# Designing a minibinder for an ArsR family transcriptional regulator

Target, an ArsR family transcriptional regulator: MNTHTSIPKVQIAMEKCGYQSLHLMDDPDKLKRVARLMKTVGHPSRILIIDLLLEQDRLPVKDIYEAVDISQSSASQHLKALEDVGILISEREGKHICYMIQNNQVRNLLGCVTACTDC

Starting binder: SFEEYAKFILGEDYEELRPEIEKALKEIKKLGPKEQPEFLKKLPKKNFKVFLFVFLIALEEAINQ

Predicted complex (target, then binder):
């Protein structure tokens, strides 16, 4: 039998170390949120939307779907997904809803990923 | 479970990468918002999975602060 159950060295280490090194083992909800972030940003249209909003600061939905060249319904789904995980926020401006990146720290971190594609 | 989420992000290399991740997370937590991007840019030269994991942790913290 090749089924090497590795209960795993990680679990044993947790028990022996008493969870002293890092809070990641003590915060499974944080890892769940991190995994959701990874799934959410791992979509080509969502990366393009993020890149657009890094350059343009804030935009109404129409400008976003026109610039990314996707349907209004697709843009709404992507924008909602990005807002649900907290990457984007929205504000009503008159009859329009505009989207922007939540805060400057999120903006600075997202810039690391998009800038690394070339350098 | 916690282990399932860690394996989703890091794959089978979880135990091997854990010390580098813990070190990087300790360092990034000492940095202010302007310094974190420069630190993250240096990580990809060593191991992309470490960069990705640390980046996603920093992003989650920025979202929830």
């Amino acid at each position: 039998m090749n089924t090497h159950t590795s209960i795993p060295k990680v679990q044993i280490a947790m028990e022996k170390c008493g969870y002293q090194s890092l809070h990641l083992m003590d915060d499974p909800d944080k890892l769940k949120r991190v995994a959701r972030l990874m799934k959410t940003v791992g979509h080509p249209s969502r990366i393009l939307i993020i890149d657009l909003l890094l350059e343009q600061d804030r935009l109404p939905v129409k400008d976003i779907y026109e610039a990314v060249d996707i349907s209004q319904s697709s843009a709404s789904q992507h924008l909602k997904a990005l807002e649900d995980v907290g990457i984007l926020i929205s504000e009503r401006e008159g009859k329009h809803i505009c989207y922007m990146i939540q805060n400057n720290q999120v903006r600075n971190l997202l810039g690391c990923v998009t800038a690394c594609t070339d350098c | 479970s916690f282990e399932e989420y860690a394996k989703f992000i890091l794959g089978e290399d979880y135990e091997e990468l854990r010390p580098e991740i813990e070190k990087a997370l300790k360092e990034i937590k000492k940095l202010g918002p302007k310094e974190q991007p420069e630190f993250l840019k240096k990580l990809p030269k060593k191991n992309f999975k470490v960069f990705l994991f640390v980046f996603l942790i920093a992003l989650e913290e920025a979202i929830n602060q």

All structures and binding effects described here are computed predictions, not measurements.

## The binder's opening loop and nearby helices

Q: Step 1 changes the binder's tyrosine 5 to leucine, alanine 6 to methionine, isoleucine 9 to leucine and leucine 52 to valine. The old residues touch target Leu31, Lys32, Val34, Ala35 and Met38. Is binding enhanced?

A: No, predicted binding is essentially unaltered, and the start remains the running best. The binder shifts, its three new loop residues gather on target Met38, and its Val52 has no lasting partner. The new packing may simply offset what is lost.

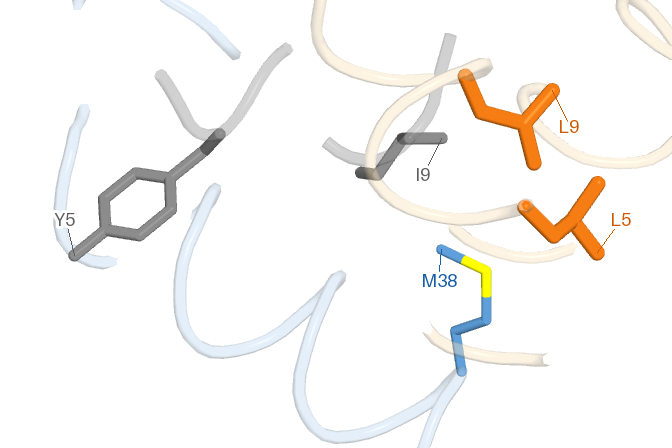
Tyrosine 5 to leucine and isoleucine 9 to leucine beside target Met38, with the old binder overlaid on the new pose, old side chains gray, new ones orange and the target blue. Each close-up shows one of several predicted models, with close polar atoms joined by dashes; the text counts only contacts that most of the models share.

Q: Step 2 changes phenylalanine 2 to asparagine, aspartate 13 to asparagine and glutamate 61 to aspartate. Binder Phe2 rests on target Met25, Pro28 and Leu31, Asp13 has no regular partner, and Glu61 pairs with target Lys30. What's the binding verdict?

A: Favorable: predicted binding is stronger, and this becomes the running best. Binder Asn2 meets target Met14, and the shorter Asp61 keeps the salt bridge. These contacts do not clearly explain the gain.

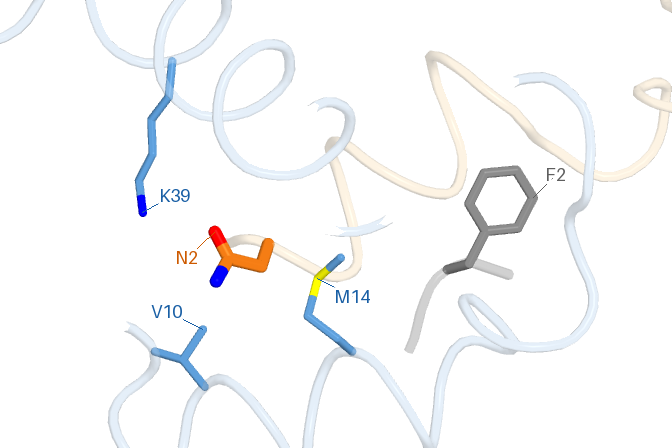
Phenylalanine 2 to asparagine, with target Val10, Met14 and Lys39.

Q: Step 3 changes lysine 7 to glutamate, glycine 11 to lysine, proline 44 to lysine and alanine 58 to glycine. Of these, only Ala58 has a steady contact, with target Leu109. Does this weaken or strengthen binding?

A: It strengthens predicted binding, and all four substitutions carry forward. In a shifted pose, binder Glu7 meets target Lys32, Lys11 lies against target Met25 and Leu31, and Lys44 hydrogen-bonds to the backbone of target Cys112. The longer side chains at 11 and 44 plausibly widen the interface, though no substitution is tested alone.

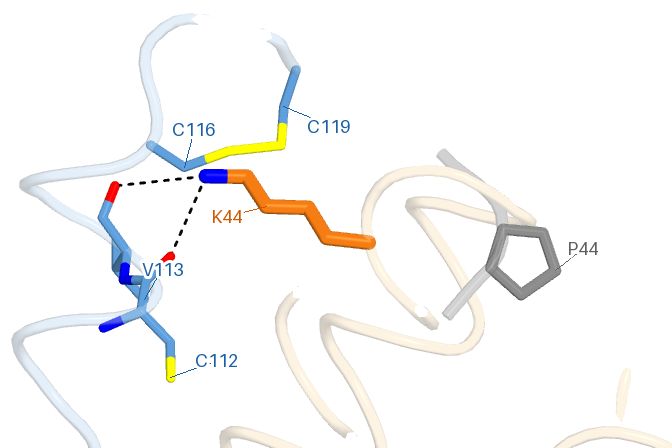
Proline 44 to lysine, with target Cys112, Val113, Cys116 and Cys119.

## The binder's third helix and its surroundings

Q: Step 4 changes leucine 10 to aspartate, glycine 58 to isoleucine and isoleucine 63 to phenylalanine. Binder Leu10 covers target Leu31, Val34, Ala35 and Met38, Gly58 grazes target Tyr19 and Leu109, and Ile63 sits against target Leu37, Gly86 and Ile87. How is recognition affected?

A: Predicted recognition suffers greatly, and no reliable bound arrangement emerges. A charge on a nonpolar patch could be responsible, as could extra bulk on the third helix.

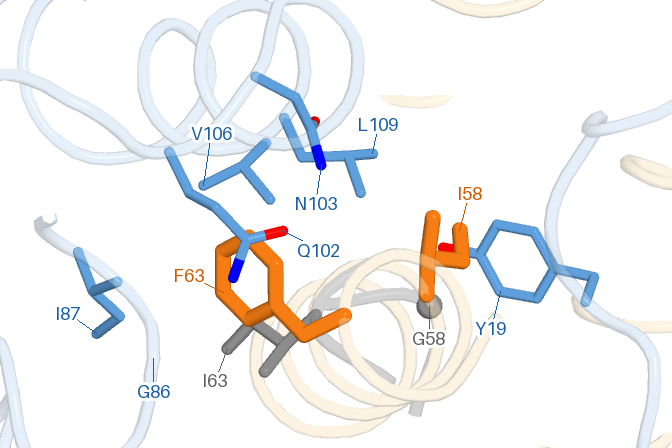
Isoleucine 63 to phenylalanine and glycine 58 to isoleucine, overlaid on the earlier pose near target Tyr19, Gly86, Ile87 and Leu109.

Q: Step 5 changes isoleucine 28 to valine, lysine 41 to isoleucine, glutamate 60 to glutamine and glutamine 65 to tyrosine. Binder Glu60 forms salt bridges with target Lys30 and Arg33, Ile28 touches target Tyr19, and the others make glancing contacts. Is binding enhanced?

A: No, predicted binding is diminished. Binder Gln60 still lies against target Arg33 and Val34, but its neutral amide cannot form either salt bridge, which is the likeliest cost.

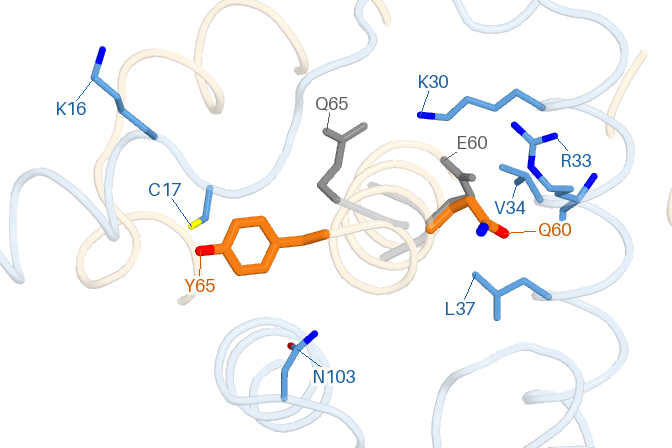
Glutamate 60 to glutamine and glutamine 65 to tyrosine, with target Lys16, Lys30, Arg33 and Asn103.

Q: Step 6 changes lysine 45 to glutamate, phenylalanine 51 to tryptophan and leucine 59 to valine. Binder Lys45 brushes target Asp118 and Cys119, Phe51 covers target Cys112 and Val113, and Leu59 reaches target Leu37, Val106 and Leu110. What's the verdict?

A: Unfavorable: predicted binding is weaker. Binder Trp51 keeps the same partners, while Val59 touches only target Leu109. Valine is probably too short for the hydrophobic site that leucine fills.

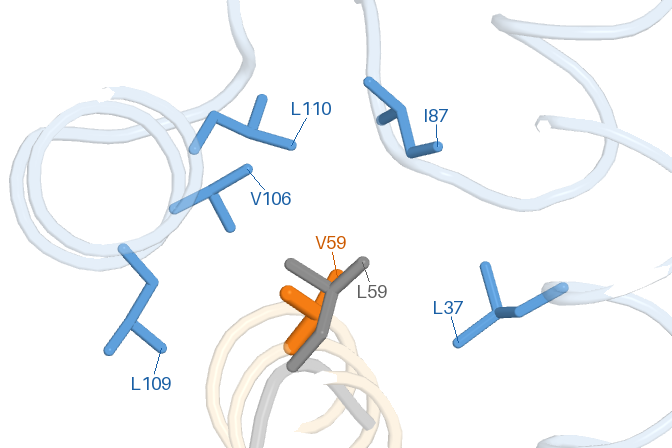
Leucine 59 to valine, with target Leu37, Val106, Leu109 and Leu110.

Q: Step 7 changes lysine 26 to isoleucine, lysine 29 to aspartate and isoleucine 63 to glutamate. Both lysines lie by target Leu22, and binder Ile63 rests on target Leu37, Gly86 and Ile87. Does binding weaken or strengthen?

A: It weakens sharply in the prediction, and the binder cannot be placed with confidence. Burying a carboxylate in the nonpolar site at position 63 is a plausible cause, although the lysine substitutions may contribute.

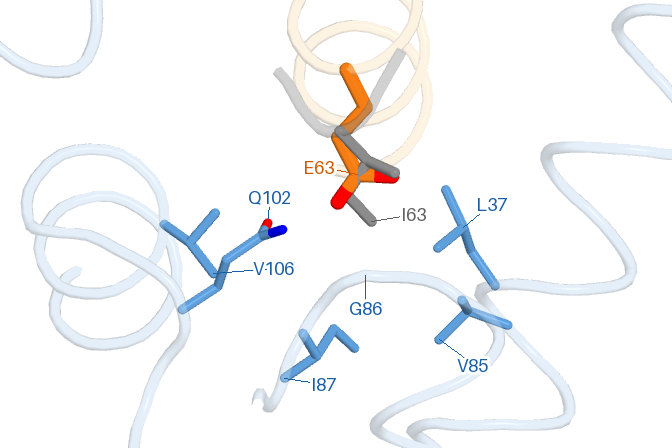
Isoleucine 63 to glutamate, with target Leu37, Gly86 and Ile87.

Q: Step 8 changes lysine 11 to glycine, lysine 44 to proline and aspartate 61 to glutamate. The lysines contact target Met25, Leu31 and Cys112. Binder Asp61 pairs with target Lys30 and hydrogen-bonds to the backbone of target Tyr19 and Gln20. What happens to recognition?

A: Predicted recognition suffers badly, leaving no trustworthy pose. All three substitutions restore starting residues, which suggests that their worth depends on the rest of the binder. The pose adopted in step 3 may rely on contacts they cannot supply.

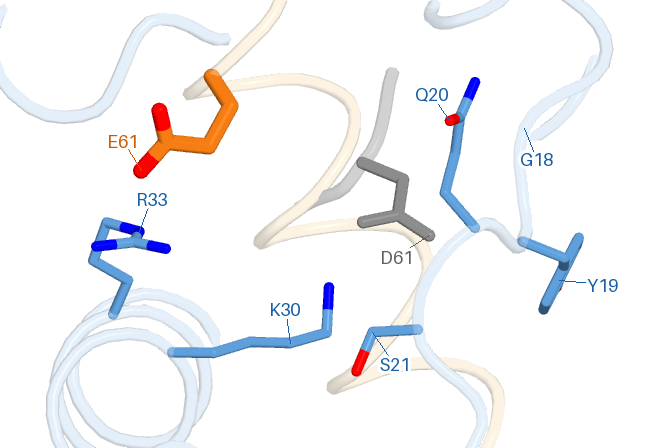
Aspartate 61 to glutamate, overlaid on the earlier pose near target Tyr19, Gln20 and Lys30.

Q: Step 9 changes alanine 6 to leucine, leucine 25 to alanine and glutamate 60 to lysine. Binder Ala6 skims target Ala35 and Met38, Leu25 touches target Tyr19 and Leu22, and Glu60 bridges target Lys30 and Arg33. Is binding enhanced?

A: No, predicted binding is greatly diminished, even though binder Leu6 gains packing. Binder Lys60 forms neither salt bridge, and neighboring Asp61 loses its own. Repulsion between the new lysine and the target's basic pair probably dominates.

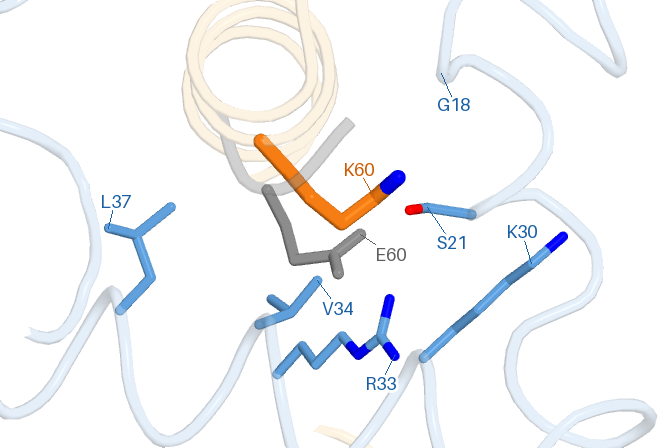
Glutamate 60 to lysine, with target Lys30, Arg33, Val34 and Leu37.

Q: Step 10 changes leucine 25 to histidine, phenylalanine 55 to isoleucine, glutamate 60 to leucine and glutamine 65 to tyrosine. Binder Phe55 covers target Leu109, Leu110 and Val113, Gln65 grazes target Lys16, and Leu25 and Glu60 begin as in step 9. What's the verdict?

A: Unfavorable: predicted binding is far weaker. Binder Leu60 touches target Lys30 and Arg33 without balancing their charge, Ile55 misses target Leu110, and His25 makes only faint contact. Lost charge pairing and lost packing may add together.

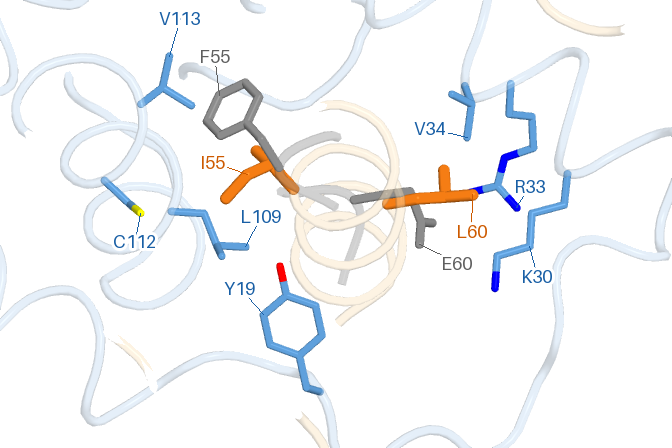
Glutamate 60 to leucine and phenylalanine 55 to isoleucine, with target Lys30, Arg33, Leu109 and Val113.

Q: Step 11 changes glutamate 3 to leucine, phenylalanine 55 to methionine and glutamate 60 to glutamine. Binder Glu3 brushes target Ala35, Arg36 and Lys39, while Phe55 holds its hydrophobic patch and Glu60 its basic pair. Does this weaken or strengthen binding?

A: It weakens predicted binding. Binder Leu3 settles on target Ala35 and Arg36, but Met55 loses target Leu110 and Gln60 again lacks the salt bridges. The parallel with step 5 points toward the missing charge.

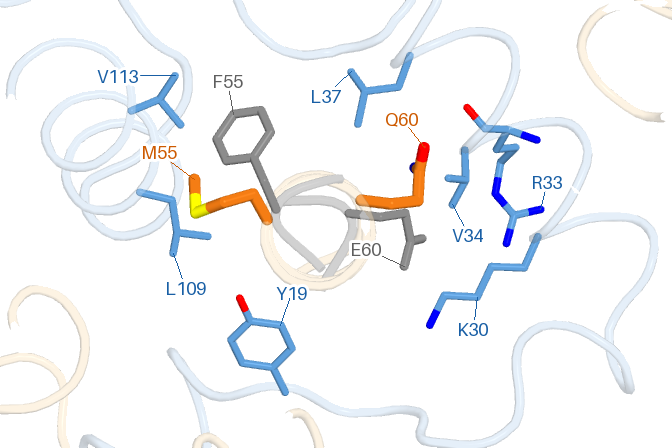
Glutamate 60 to glutamine and phenylalanine 55 to methionine, with target Lys30, Arg33, Leu109 and Val113.

Q: Step 12 changes lysine 29 to tryptophan, glutamine 36 to serine, proline 37 to threonine and alanine 62 to serine. The first three touch target Leu22, Tyr19 and Asn108, respectively. Binder Ala62 sits against target Gln105 and Val106, with a backbone hydrogen bond to target Asn103. How does recognition respond?

A: Predicted recognition suffers. Binder Ser62 retains only target Gln105, and binder Leu59 loses target Leu110. A polar hydroxyl may unsettle this snug end of the helix, though the other substitutions could share the blame.

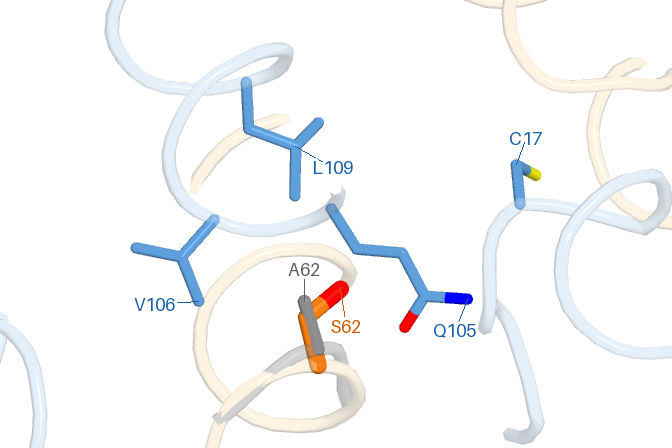
Alanine 62 to serine, with target Gln105, Val106 and Leu109.

Q: Step 13 changes alanine 6 to glycine, leucine 25 to glutamine and aspartate 61 to serine. Binder Ala6 makes only light contact, Leu25 touches target Tyr19 and Leu22, and Asp61 engages target Tyr19, Gln20 and Lys30. Is binding enhanced?

A: No, predicted binding is diminished. Binder Gly6 and Gln25 have no stable partners, and Ser61 merely grazes target Lys30. Losing the aspartate's salt bridge and hydrogen bonds is a likely contributor.

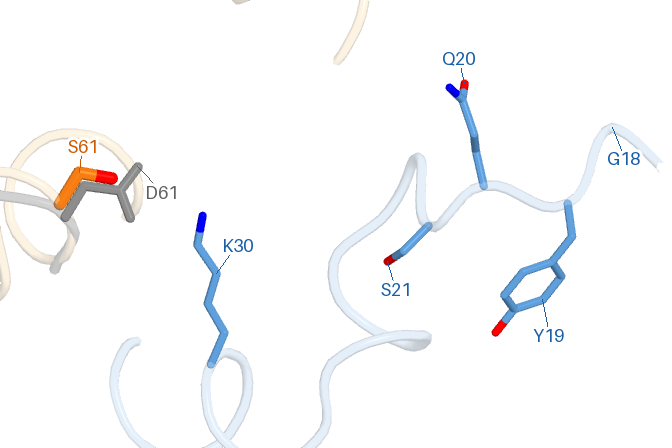
Aspartate 61 to serine, with target Tyr19, Gln20 and Lys30.

Q: Step 14 changes tyrosine 14 to glutamate, arginine 18 to asparagine and phenylalanine 55 to tyrosine. Binder Tyr14 rests on target Leu24 and Met25, Arg18 skims the latter, and Phe55 covers target Leu109, Leu110 and Val113. What's the verdict?

A: Unfavorable: predicted binding is much weaker, although every new residue hydrogen-bonds to the target. Binder Tyr55 bonds to the backbone of target Leu109 but loses target Leu110. The new bonds may not repay the cost of stripping water from polar groups and disturbing nonpolar packing.

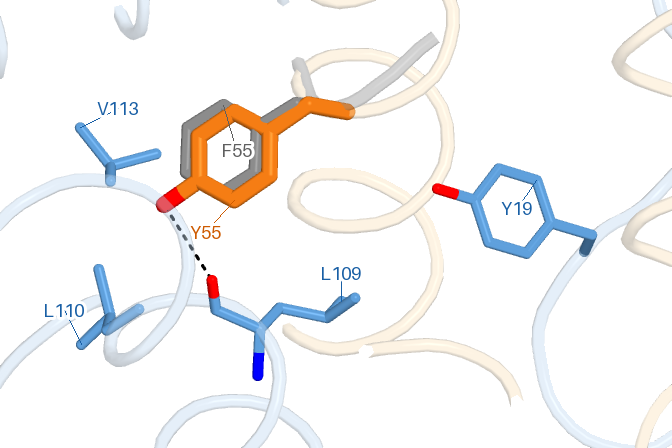
Phenylalanine 55 to tyrosine, with target Leu109, Leu110 and Val113.

## The flanks and center of the interface

Q: Step 15 changes glutamate 7 to lysine, isoleucine 28 to phenylalanine and proline 33 to glutamate. The old residues touch target Lys32, Tyr19 and, faintly, Asn108, respectively. Does binding weaken or strengthen?

A: Neither; predicted binding is steady, and the running best stays. Binder Lys7 adds target Ala35, Phe28 moves to target Leu109, and Glu33 meets target Gln105. Lost contacts with target Tyr19, or like charges meeting at target Lys32, may cancel any gain.

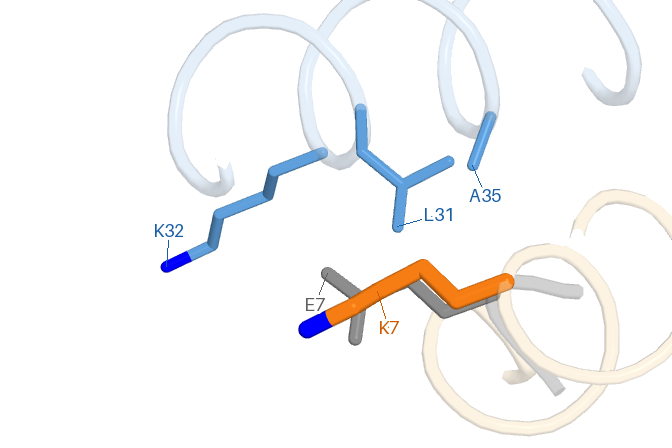
Glutamate 7 to lysine, with target Leu31, Lys32 and Ala35.

Q: Step 16 changes glycine 58 to isoleucine, glutamate 60 to alanine and glutamine 65 to serine. Binder Gly58 and Gln65 hardly reach the target, whereas Glu60 pairs with target Lys30 and Arg33. What is the effect on recognition?

A: Predicted recognition suffers severely. Binder Ala60 gives up the salt bridges and most of the packing, a probable cause. Binder Ile58 meets target Leu109, but several contacts with target Tyr19 disappear, so its bulk may also interfere.

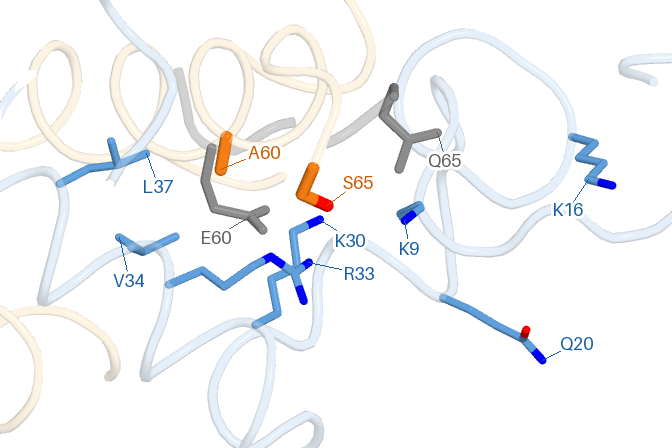
Glutamate 60 to alanine and glutamine 65 to serine, with target Lys16, Lys30, Arg33 and Leu37.

Q: Step 17 changes tyrosine 14 to phenylalanine, leucine 56 to methionine and isoleucine 57 to tryptophan. Binder Tyr14 touches target Leu24 and Met25, Leu56 meets target Leu37 and Met38, and Ile57 meets target Tyr19 and Leu24. Is binding enhanced?

A: No, predicted binding is essentially unaltered, and the variant is not kept. Binder Met56 adds target Val41, while Trp57 spreads across target Met25, Lys30, Leu31 and Val34. The pose shifts and binder Leu10 and Lys11 lose contacts, suggesting an even trade.

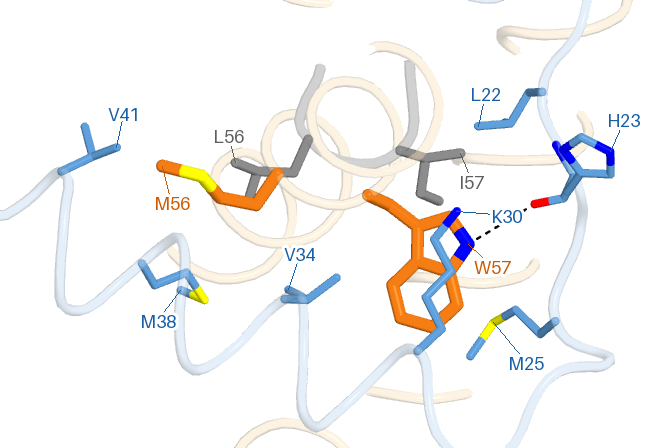
Isoleucine 57 to tryptophan and leucine 56 to methionine, with target His23, Met25, Val34, Met38 and Val41.

Q: Step 18 changes isoleucine 28 to phenylalanine, proline 33 to glutamate and phenylalanine 39 to tyrosine. Binder Ile28 touches target Tyr19, Pro33 grazes target Asn108, and Phe39 has no regular partner. What's the verdict?

A: Favorable: predicted binding is stronger, giving a new running best. Binder Phe28 and Glu33 meet target Leu109 and Gln105, as in step 15. The difference from that step lies in keeping binder Glu7, adding Tyr39, or both. Tyr39 makes no lasting target contact, so any effect it has is presumably indirect.

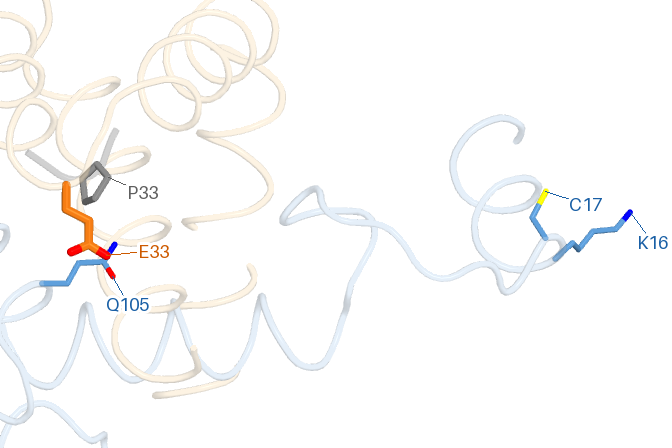
Proline 33 to glutamate, with target Lys16, Cys17 and Gln105.

Q: Step 19 changes leucine 10 to threonine, proline 37 to valine and lysine 46 to arginine. Binder Leu10 covers target Leu31, Val34, Ala35 and Met38, Pro37 touches target Asn108, and Lys46 has no steady partner. Does this weaken or strengthen binding?

A: It strengthens predicted binding, and the substitutions are kept. Binder Thr10 only brushes target Leu31, but Val37 adds target Cys112. Binder Glu3 now engages target Gly42 and Pro44, and Glu7 forms a salt bridge with target Lys39. These gains may outweigh the leucine's lost packing.

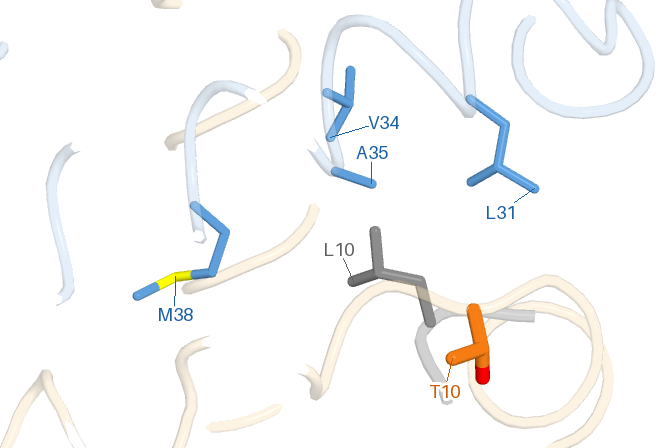
Leucine 10 to threonine, with target Leu31, Val34, Ala35 and Met38.

## The whole interface

The overall best carries the substitutions from steps 2, 3, 18 and 19. It is predicted to bind far better than the start, with a confidently modelled interface.

Its sequence: SNEEYAEFITKENYEELRPEIEKALKEFKKLGEKEQVEYLKKLKKRNFKVFLFVFLIGLEDAINQ

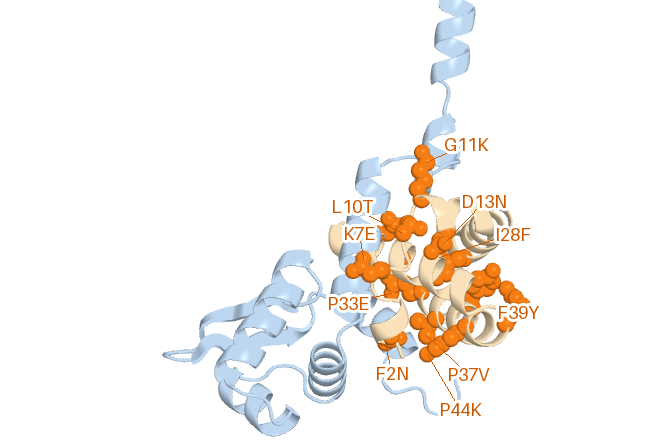
The final complex, with the target pale blue, the binder pale orange and side chains that differ from the start as orange spheres.

The predictions favor a hydrophobic face on the binder's third helix. Phe51, Phe55 and Leu59 cover target Val106, Leu109, Leu110, Cys112 and Val113, while binder Leu56, Ile57 and Ile63 cover target Val34, Leu37 and Met38. Alongside, they favor a small Ala62 and acidic Glu60 and Asp61 on the binder, the acids facing the basic patch of target Lys30 and Arg33. At the edges, they favor binder Glu7 near target Lys39, and nonpolar Val37 and long, hydrogen-bonding Lys44 near target Cys112.

Because substitutions come in groups, lessons about single positions remain inferences. The most consistent is to keep the negative charge at binder position 60. The predictions also disfavor variants that replace binder Phe55, shorten Leu59, put isoleucine at 58, serine at 61 or 62, or a charge or aromatic ring at 63.